# Reading a Designed Interface, One Change at a Time

Target, a bacterial restriction endonuclease domain-containing protein (possibly one domain of it): MPEDEKALREKLLYMDPFDFELHVMNFFKECGLPAWVTKRSNDHGIDGFAKHPEGLIIVQCKRYTENPIGPGVVREFKGVLEENEVWRGYIVTTSYFTDGAKDSASKNRKIFLKDIESLTKWHYEGFSA

Starting binder, a 63-residue minibinder: MTRKEIKKIINENFDKGFALQTKSEEIAARYGKYDELAIYLQRRADEARERANELLLYLKDNR

Modelled complex:
């Protein structure tokens, strides 16, 4: 692995959780989309919002967890997405998603699961929502 | 109030908040980040989106 990519991954893993949320939402700002990181504060809420011409984008961030992201996290996220006219929802983690989580998300065209590999791709190749 | 009406209010407040943020950023770019109008608009933007997010969580919790 290139040394600069290794350094990026370590930075993402050790970022303060709020700084990680800002980092993620900055990708949306760089695309020209207005973005907002919520002030607070429970782990059950949405961490960021962005406005796309097609509709609202919701973002939930899971920086560094001992366990992979499972289908329960995806199911709860679907509830928020279905209760509003959300165009797309992103679950973003420095960890990884279980096969159950991937299966759950694949049944919904509006949910995008993004792990550490996706984050490095966004960094080097750019992001478009 | 119906769930449909609540969803409309949520969307309106997100739209309002993002529009206010854009205006705040335009003012800050022209007059500086400490401009009183830019700060006021940013505060109003945050308030609108916080209200929208609270309603969104209410609907989620009362499915």
């Amino acid at each position: 692995m290139p040394e600069d990519e290794k350094a990026l991954r370590e930075k993402l893993l050790y970022m303060d959780p709020f700084d990680f949320e800002l980092h993620v939402m900055n990708f949306f700002k760089e695309c020209g989309l207005p973005a907002w990181v919520t002030k607070r504060s429970n782990d059950h809420g949405i961490d960021g919002f962005a406005k796309h011409p097609e509709g609202l984008i919701i973002v939930q961030c899971k920086r560094y967890t001992e366990n992979p992201i499972g289908p329960g996290v995806v199911r709860e996220f679907k509830g928020v997405l279905e209760e509003n006219e959300v165009w797309r929802g992103y679950i973003v983690t420095t960890s990884y998603f279980t096969d159950g989580a991937k299966d759950s998300a694949s049944k919904n065209r509006k949910i995008f699961l993004k792990d550490i590999e996706s984050l490095t791709k966004w960094h080097y190749e750019g992001f478009s929502a | 109030m119906t769930r449909k009406e609540i969803k409309k209010i949520i969307n309106e407040n997100f739209d309002k908040g993002f529009a206010l943020q854009t205006k705040s950023e335009e003012i800050a770019a022209r007059y500086g980040k400490y401009d009183e109008l830019a700060i006021y608009l940013q505060r109003r933007a945050d308030e609108a989106r916080e209200r929208a997010n609270e309603l969104l969580l209410y609907l989620k919790d009362n499915r």

Every structure and every outcome below comes from computation; nothing here has been measured in a laboratory.

The target site mixes greasy and charged ground. Strands supply Ala35, Trp36, Thr38, Phe49, Ala50, Lys51, Leu56 and Ile58. A helix adds Gly79, Val80 and Glu83, and loops bring Pro34, Lys39, Asn42, His44, Ile46 and Asn84.

The binder meets it with two helices. On helix 1, Phe14 and Phe18 lie over the target's Trp36 and Phe49, Arg3 forms a salt bridge with Glu83, Asp15 forms one with Lys51, and Gln21 hydrogen-bonds to the backbone of Ala35. On helix 2, Arg49, Glu50 and Asn53 touch Trp36, Leu56 touches Phe49 and Val80, and Lys60 pairs with Glu76. Arg63, at the chain's end, pairs with Glu83.

Each mutant below is compared with the current lead, the best design so far.

## Trial 1: R49F/K60L

What happens when two positively charged residues on helix 2 become Phe49 and Leu60?

Result: the mutant is predicted to bind better, and both changes carry forward in a new current lead. Phe49 still covers the target's Trp36, as Arg49 did. Leu60 gives up the salt bridge with Glu76 but now touches His44, Val80 and Glu83. A likely reason is that nonpolar side chains suit the nonpolar parts of this surface, though the two changes cannot be credited separately.

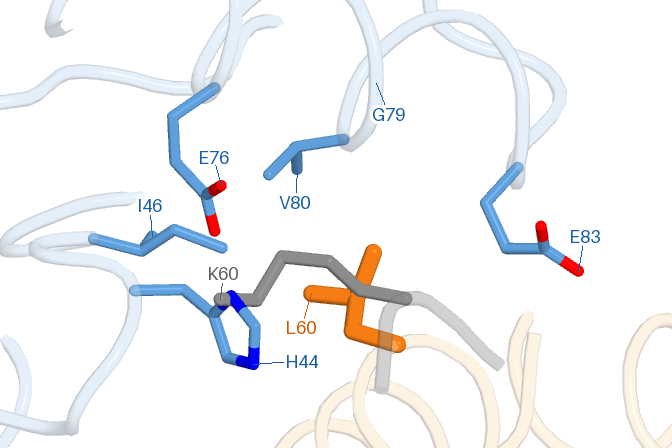
K60L in close-up, with the old side chain gray, the new one orange and the target's His44, Ile46, Glu76, Gly79, Val80 and Glu83 blue. Each close-up shows one of several predicted models, with close polar atoms joined by dashes; the description keeps to bonds found in a majority of the models.

## Trial 2: F18H/E50D

Can His replace Phe18 on helix 1 while Glu50 on helix 2 shortens to Asp?

Result: predicted affinity is far lower, so the lead stays. In the lead, Phe18 sits among Pro34, Ala35, Phe49, Ala50, Lys51 and Leu56, and Glu50 touches Trp36. The model finds no reliable placement for the mutant, so its contacts cannot be read. His is more polar than Phe, which may suit this mostly nonpolar pocket poorly; the part played by E50D is unknown.

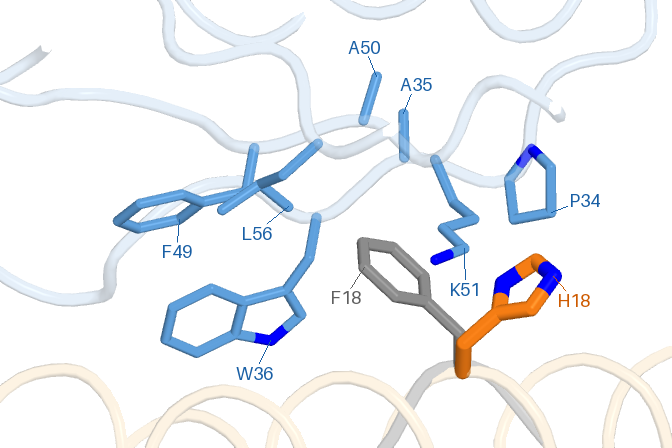
F18H, with the mutant laid onto the earlier design's pose, near the target's Pro34, Ala35, Trp36, Phe49, Ala50, Lys51 and Leu56.

## Trial 3: F14W/F49Y/R63N

What if both Phe14 and Phe49 change to other aromatics, and the terminal Arg63 becomes Asn?

Result: this is expected to be a far weaker binder, and the lead is unchanged. Before the changes, Phe14 touches the target's Phe49 and Leu56, the binder's own Phe49 covers Trp36, and Arg63 rests on Gly79. Afterwards no trustworthy pose emerges. Trp is larger than Phe and may fit badly at position 14, but the trial does not separate the three changes.

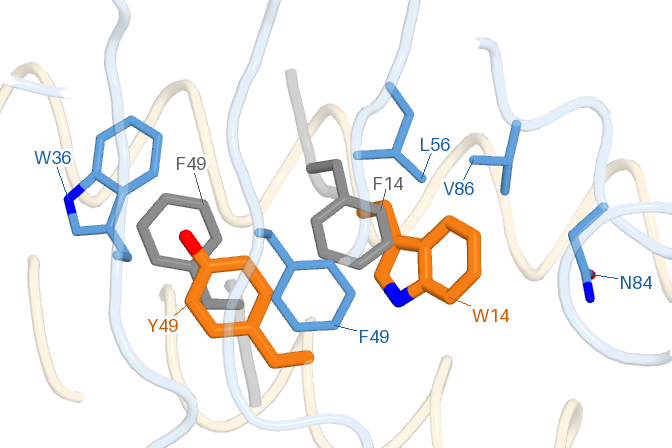
F14W and F49Y, with the target's Trp36, Phe49, Leu56, Asn84 and Val86.

## Trial 4: K7R/E36P/Q42M

Does swapping one positive residue for another on helix 1 matter, alongside two changes on helix 2?

Result: the mutant is predicted to bind better and becomes the current lead, carrying all three changes. Arg7 keeps what Lys7 had: a salt bridge with Glu83 and a hydrogen bond to that residue's backbone. Positions 36 and 42 have no lasting target contact before or after. The contacts therefore don't explain the gain, and no single change can claim it.

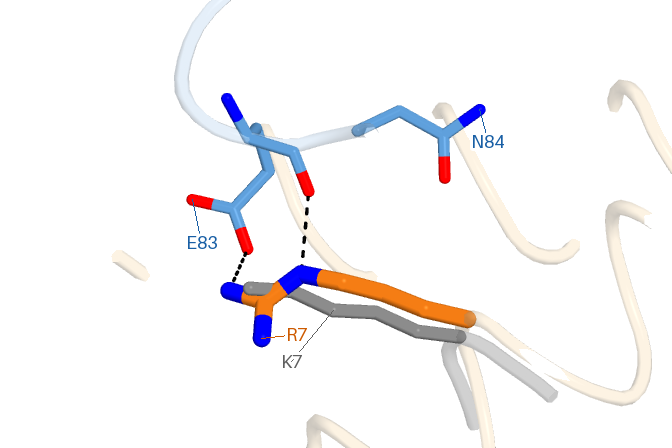
K7R, with the target's Glu83 and Asn84.

## Trial 5: F18Y

Phe and Tyr differ by one hydroxyl group. Does that matter at position 18?

Result: yes, by a wide margin; predicted affinity is far lower and the lead holds. Phe18 touches Pro34, Ala35, Phe49, Ala50 and Lys51, whereas the Tyr18 mutant has no dependable pose to inspect. The added polar group is probably unwelcome in these largely nonpolar surroundings. This change was made alone, so the loss belongs to it.

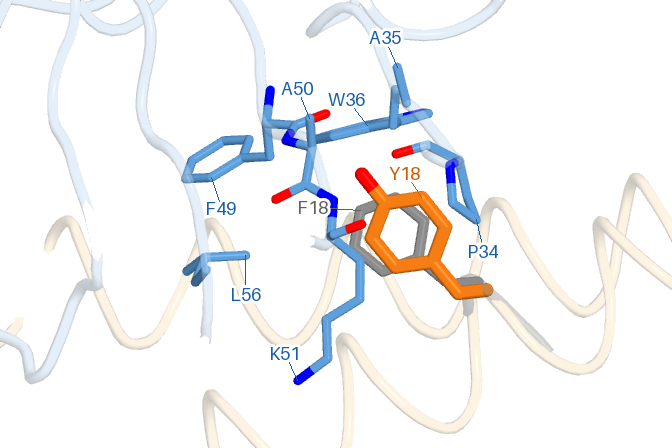
F18Y, with the mutant laid onto the earlier design's pose, near the target's Pro34, Ala35, Trp36, Phe49, Ala50, Lys51 and Leu56.

## Trial 6: F14Y

Is position 14, one helix turn away, any more forgiving of the same hydroxyl?

Result: the mutant is predicted to bind far worse, and the lead remains. Here the pose can be read, and Tyr14 still touches Phe49 and Leu56 just as Phe14 does. The contact pattern alone doesn't account for so large a drop. The extra polar group beside two nonpolar residues is a plausible cause.

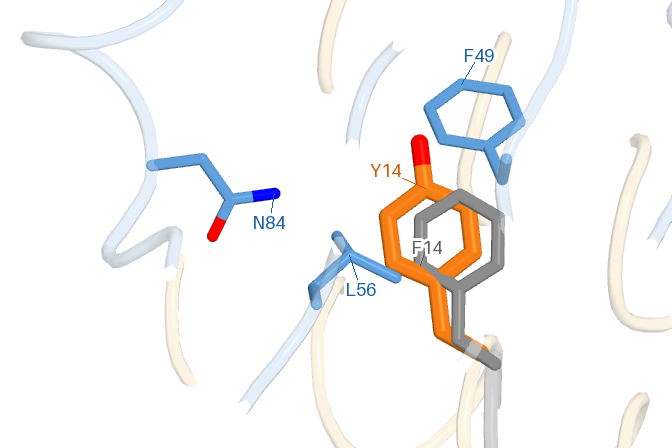
F14Y, with the target's Phe49, Leu56 and Asn84.

## Trial 7: F14Q/L60I

What if Phe14 gives way to a polar, non-aromatic side chain, while Leu60 becomes its isomer Ile?

Result: a far weaker binder is expected, and neither change is kept. Gln14 leaves Phe49 and Leu56 and touches Trp36 instead. Ile60 keeps His44 and Val80 but loses Glu83. Elsewhere, Arg7 loses its hydrogen bond to the Glu83 backbone. Replacing an aromatic ring with a polar chain probably hurts, though L60I may contribute.

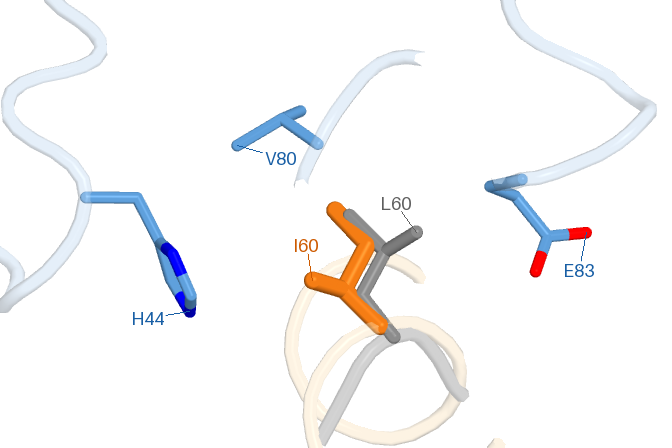
L60I, with the old binder laid onto the new pose, beside the target's His44, Val80 and Glu83.

## Trial 8: R3G/L60I/R63W

Can the binder do without two of its positive charges, at Arg3 and Arg63, with Ile again at 60?

Result: predicted affinity falls far below the lead's, so the lead stays. Arg3 and Arg63 both form salt bridges with Glu83; Gly3 reaches nothing steadily, and Trp63 only grazes that residue. Ile60 still meets His44 and Val80. Losing positive charge opposite Glu83 is a reasonable suspect, but the changes came together.

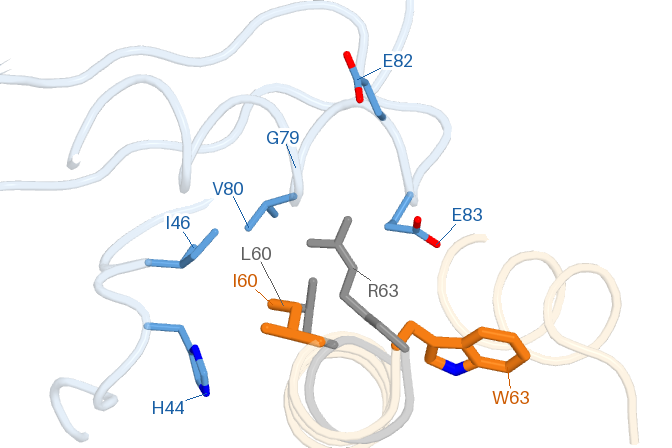
L60I and R63W, with the target's His44, Ile46, Gly79, Val80, Glu82 and Glu83.

## Trial 9: E25D

Does shortening an acidic side chain on helix 1 by one carbon make a difference?

Result: hardly any; predicted affinity is about the same, and the lead keeps Glu25. Glu25 forms a salt bridge with the target's Lys29, and Asp25 does not, perhaps because it is shorter. The model seems to place little weight on this pairing.

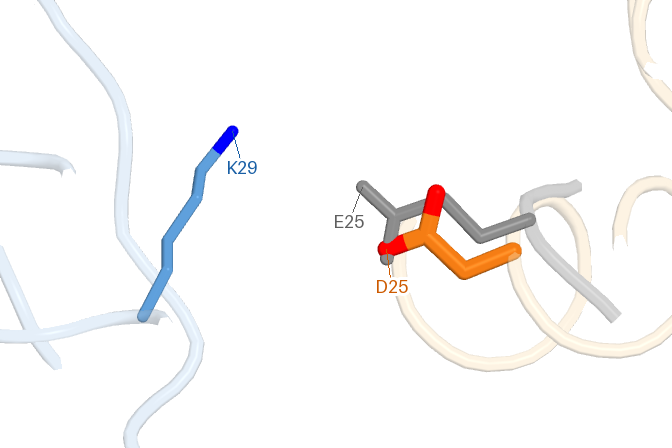
E25D, with the target's Lys29.

## Trial 10: R7L/F14M/F18Y

What follows when Arg7 loses its charge, Phe14 loses its ring and Phe18 gains a hydroxyl, all on helix 1?

Result: the mutant is predicted to bind far worse, and the lead is untouched. The lead's contacts at stake are Arg7 with Glu83, Phe14 with Phe49 and Leu56, and Phe18 with its pocket around Pro34 and Ala50. No reliable pose replaces them. F18Y alone already brought a large predicted loss, so this trial says little about the other two changes.

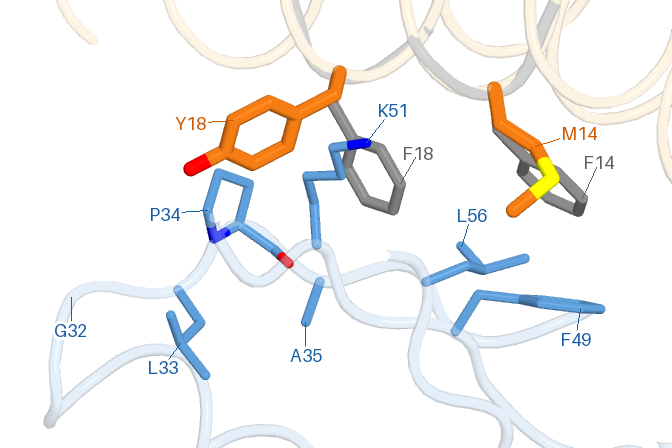
F18Y and F14M, with the mutant laid onto the earlier design's pose, near the target's Gly32, Leu33, Pro34, Ala35, Phe49, Lys51 and Leu56.

## Trial 11: R3N/E50I/L56K

What if a charge leaves position 3, another leaves position 50, and one arrives at position 56?

Result: this is expected to be a much weaker binder, and the lead stands. Asn3 loses the salt bridge with Glu83, and Ile50 makes only slight contact with Trp36. Lys56 actually touches more of the target, adding Ile46 and Asn84 to Phe49. More contact is not always better: a charge beside nonpolar residues may be costly, although the blame is shared.

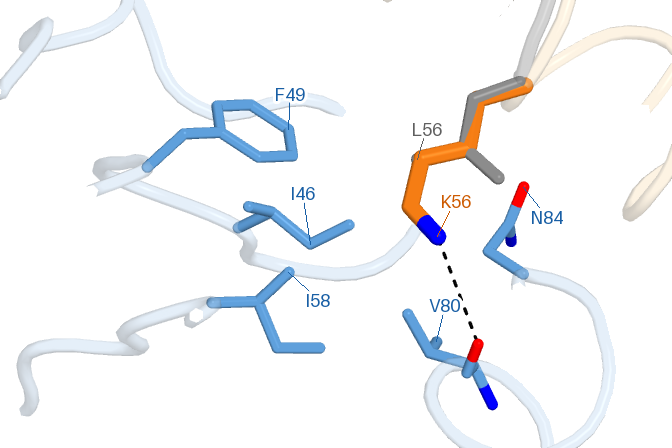
L56K, with the target's Ile46, Phe49, Ile58, Val80 and Asn84.

## Trial 12: Q21M/F49K

Can Met stand in for Gln21, and Lys for Phe49?

Result: predicted affinity is lower, a plain loss but not a collapse, and the lead stays. Met21 touches Pro34 and Ala35 but gives up Gln21's hydrogen bond to the Ala35 backbone. Lys49 still touches Trp36, yet without an aromatic ring to offer it. Either change could be responsible.

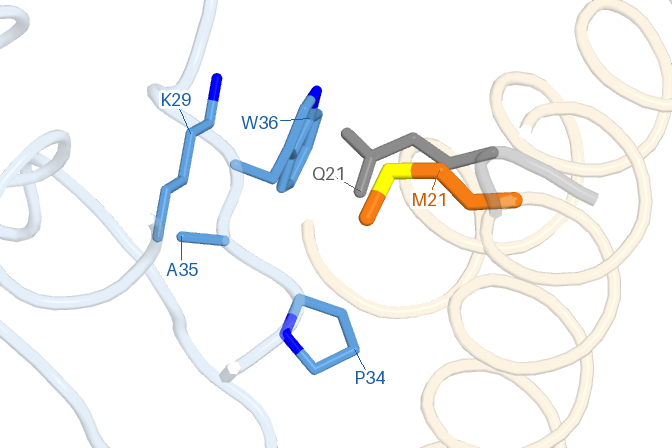
Q21M, with the target's Lys29, Pro34, Ala35 and Trp36.

## Trial 13: L57Q

Does position 57, on helix 2, need to be nonpolar?

Result: apparently not; the mutant is predicted to bind about as well as the lead, which is kept. Leu57 touches Asn42 and His44. Gln57 keeps Asn42, trades His44 for Asp43, and hydrogen-bonds to Asp43's backbone. A polar side chain probably copes here because its neighbors are polar too.

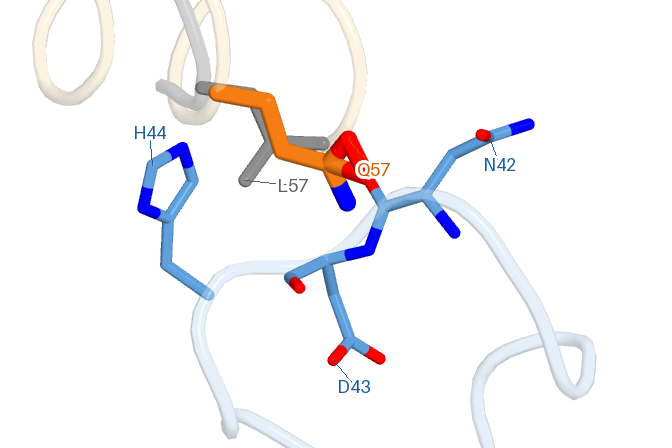
L57Q, with the target's Asn42, Asp43 and His44.

## Trial 14: L60F

Would a larger nonpolar side chain do more at position 60?

Result: there is no clear change in predicted affinity, and Leu60 stays in the lead. Phe60 keeps Val80 but exchanges His44 and Glu83 for Glu76 and Gly79. Both side chains are nonpolar, which may be why the model treats them alike.

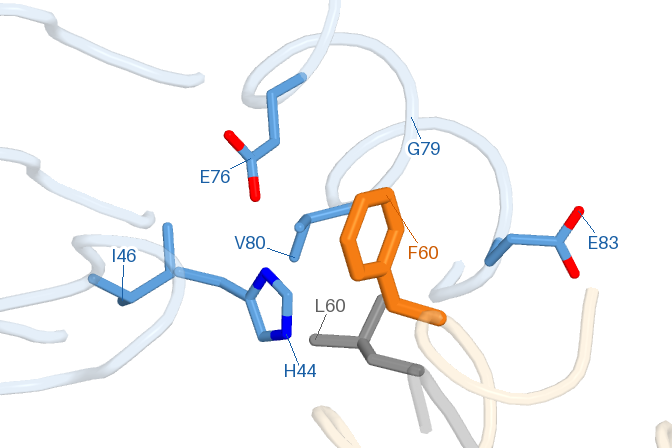
L60F, with the target's His44, Ile46, Glu76, Gly79, Val80 and Glu83.

## Trial 15: F14Y/L60Y/D61N

What if Tyr enters at both 14 and 60, and Asp61 loses its charge?

Result: the mutant is predicted to bind far worse, leaving the lead in place. Tyr14 again keeps Phe49 and Leu56. Tyr60 touches Glu76, Gly79 and Val80, much as Phe60 does, while Asn61 loses Asp61's hydrogen bond to His44. Since F14Y alone brings a large predicted loss, it may be enough to explain this one.

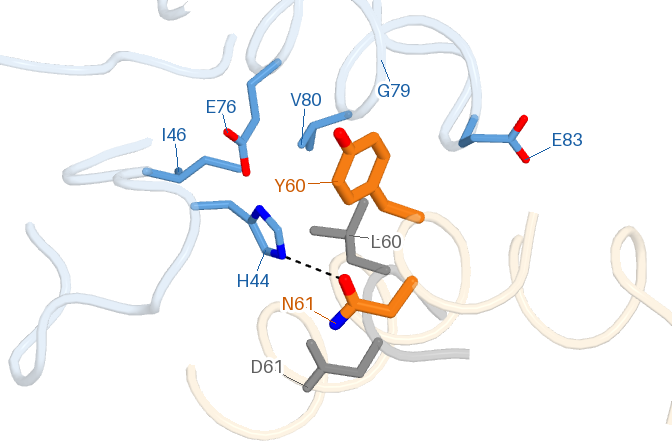
L60Y and D61N, with the target's His44, Ile46, Glu76, Gly79, Val80 and Glu83.

## Trial 16: N53L

What does a nonpolar side chain do at position 53, in the middle of helix 2's contact face?

Result: the mutant is predicted to bind better and becomes the current lead. Asn53 touches Trp36 and Phe49; Leu53 keeps both and adds Thr38. A nonpolar side chain probably suits these aromatic neighbors better than a polar amide. As the only change, N53L earns the credit.

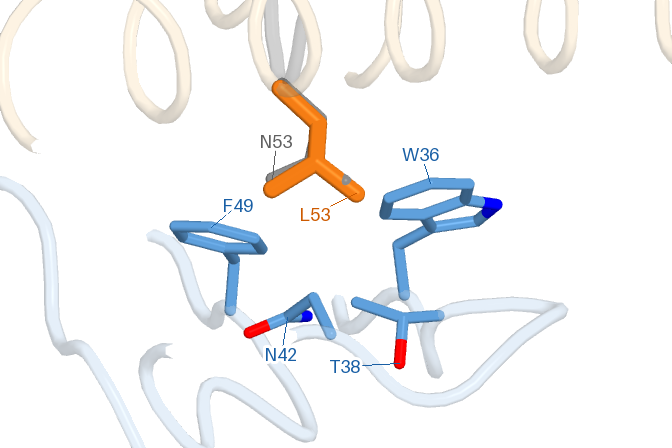
N53L, with the target's Trp36, Thr38, Asn42 and Phe49.

## Trial 17: E26R/M42R/L60V

Do two new positive charges help, with a smaller nonpolar residue at 60?

Result: predicted affinity is about the same, so the lead is retained. Arg26 finds no steady partner, and Arg42 sits near Lys39, which carries the same charge. Val60 keeps His44 and Val80 but loses Glu83. Any small effects may cancel, so none can be assigned.

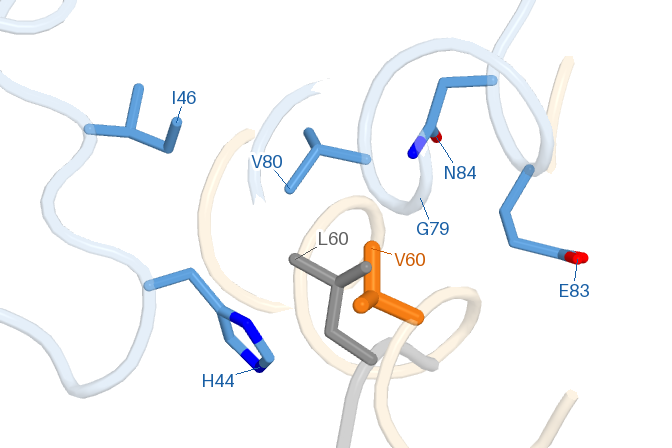
L60V, with the target's His44, Ile46, Gly79, Val80, Glu83 and Asn84.

## Trial 18: D46E/F49D

Can acidic residues work at both 46 and 49, facing Trp36 and Lys39?

Result: a far weaker binder is expected, and the lead is unchanged. Glu46 swaps Asp46's hydrogen bond to Trp36 for a salt bridge with Lys39. Asp49 still touches Trp36 and hydrogen-bonds to it, but Phe49's ring is gone. A small charged group is probably a poor substitute for that ring, though D46E may share the blame.

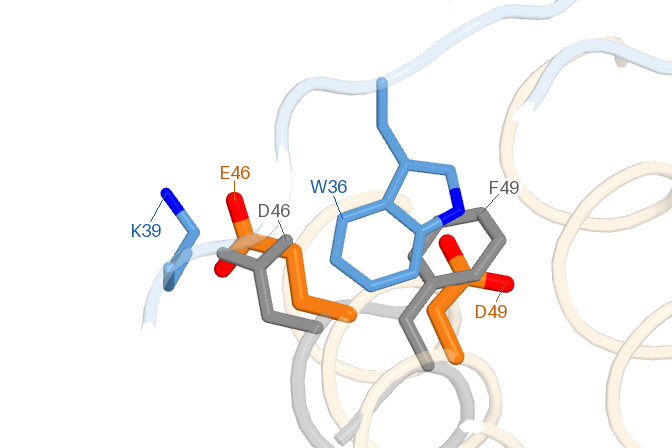
D46E and F49D, with the target's Trp36 and Lys39.

## The overall best

The best design is the lead from Trial 16, carrying K7R, E36P, Q42M, R49F, N53L and K60L. It is predicted to bind far better than the starting binder.

Best binder: MTRKEIRKIINENFDKGFALQTKSEEIAARYGKYDPLAIYLMRRADEAFERALELLLYLLDNR

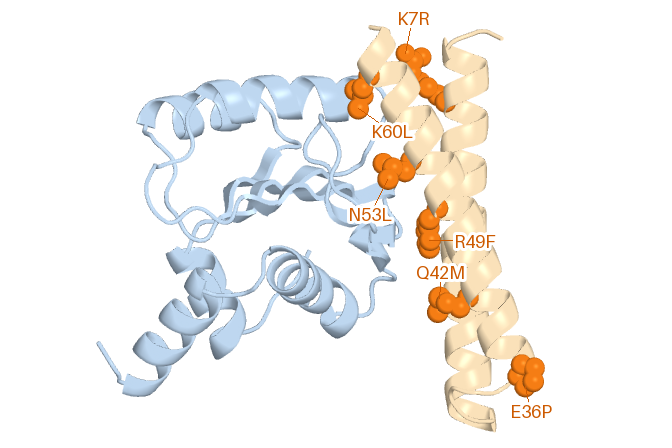
The whole final complex, with the target pale blue, the binder pale orange and the side chains that differ from the start shown as orange spheres.

## What this target wants from a binder

The predictions favor a nonpolar core. Phe is the safest choice at 14 and 18, where Tyr alone is costly and no other replacement tried does well. Leu at 53 suits Trp36, Thr38 and Phe49. Phe at 49 looks valuable against Trp36: mutants with Tyr, Lys or Asp there all do worse, but always alongside other changes. Leu56 likewise looks worth keeping, on shared evidence.

Around that core, the predictions favor positive side chains at 3, 7 and 63, facing Glu83. Every mutant that removes one does far worse, though never as a single change. Keeping Gln21 and Asp46 is prudent for similar reasons.

Other positions are more forgiving. Position 60 accepts Leu or Phe, and probably Val; position 57 accepts Leu or Gln; position 25 accepts Glu or Asp. The main thing to avoid is putting polar or charged groups into the nonpolar core, even when the modelled contacts look intact.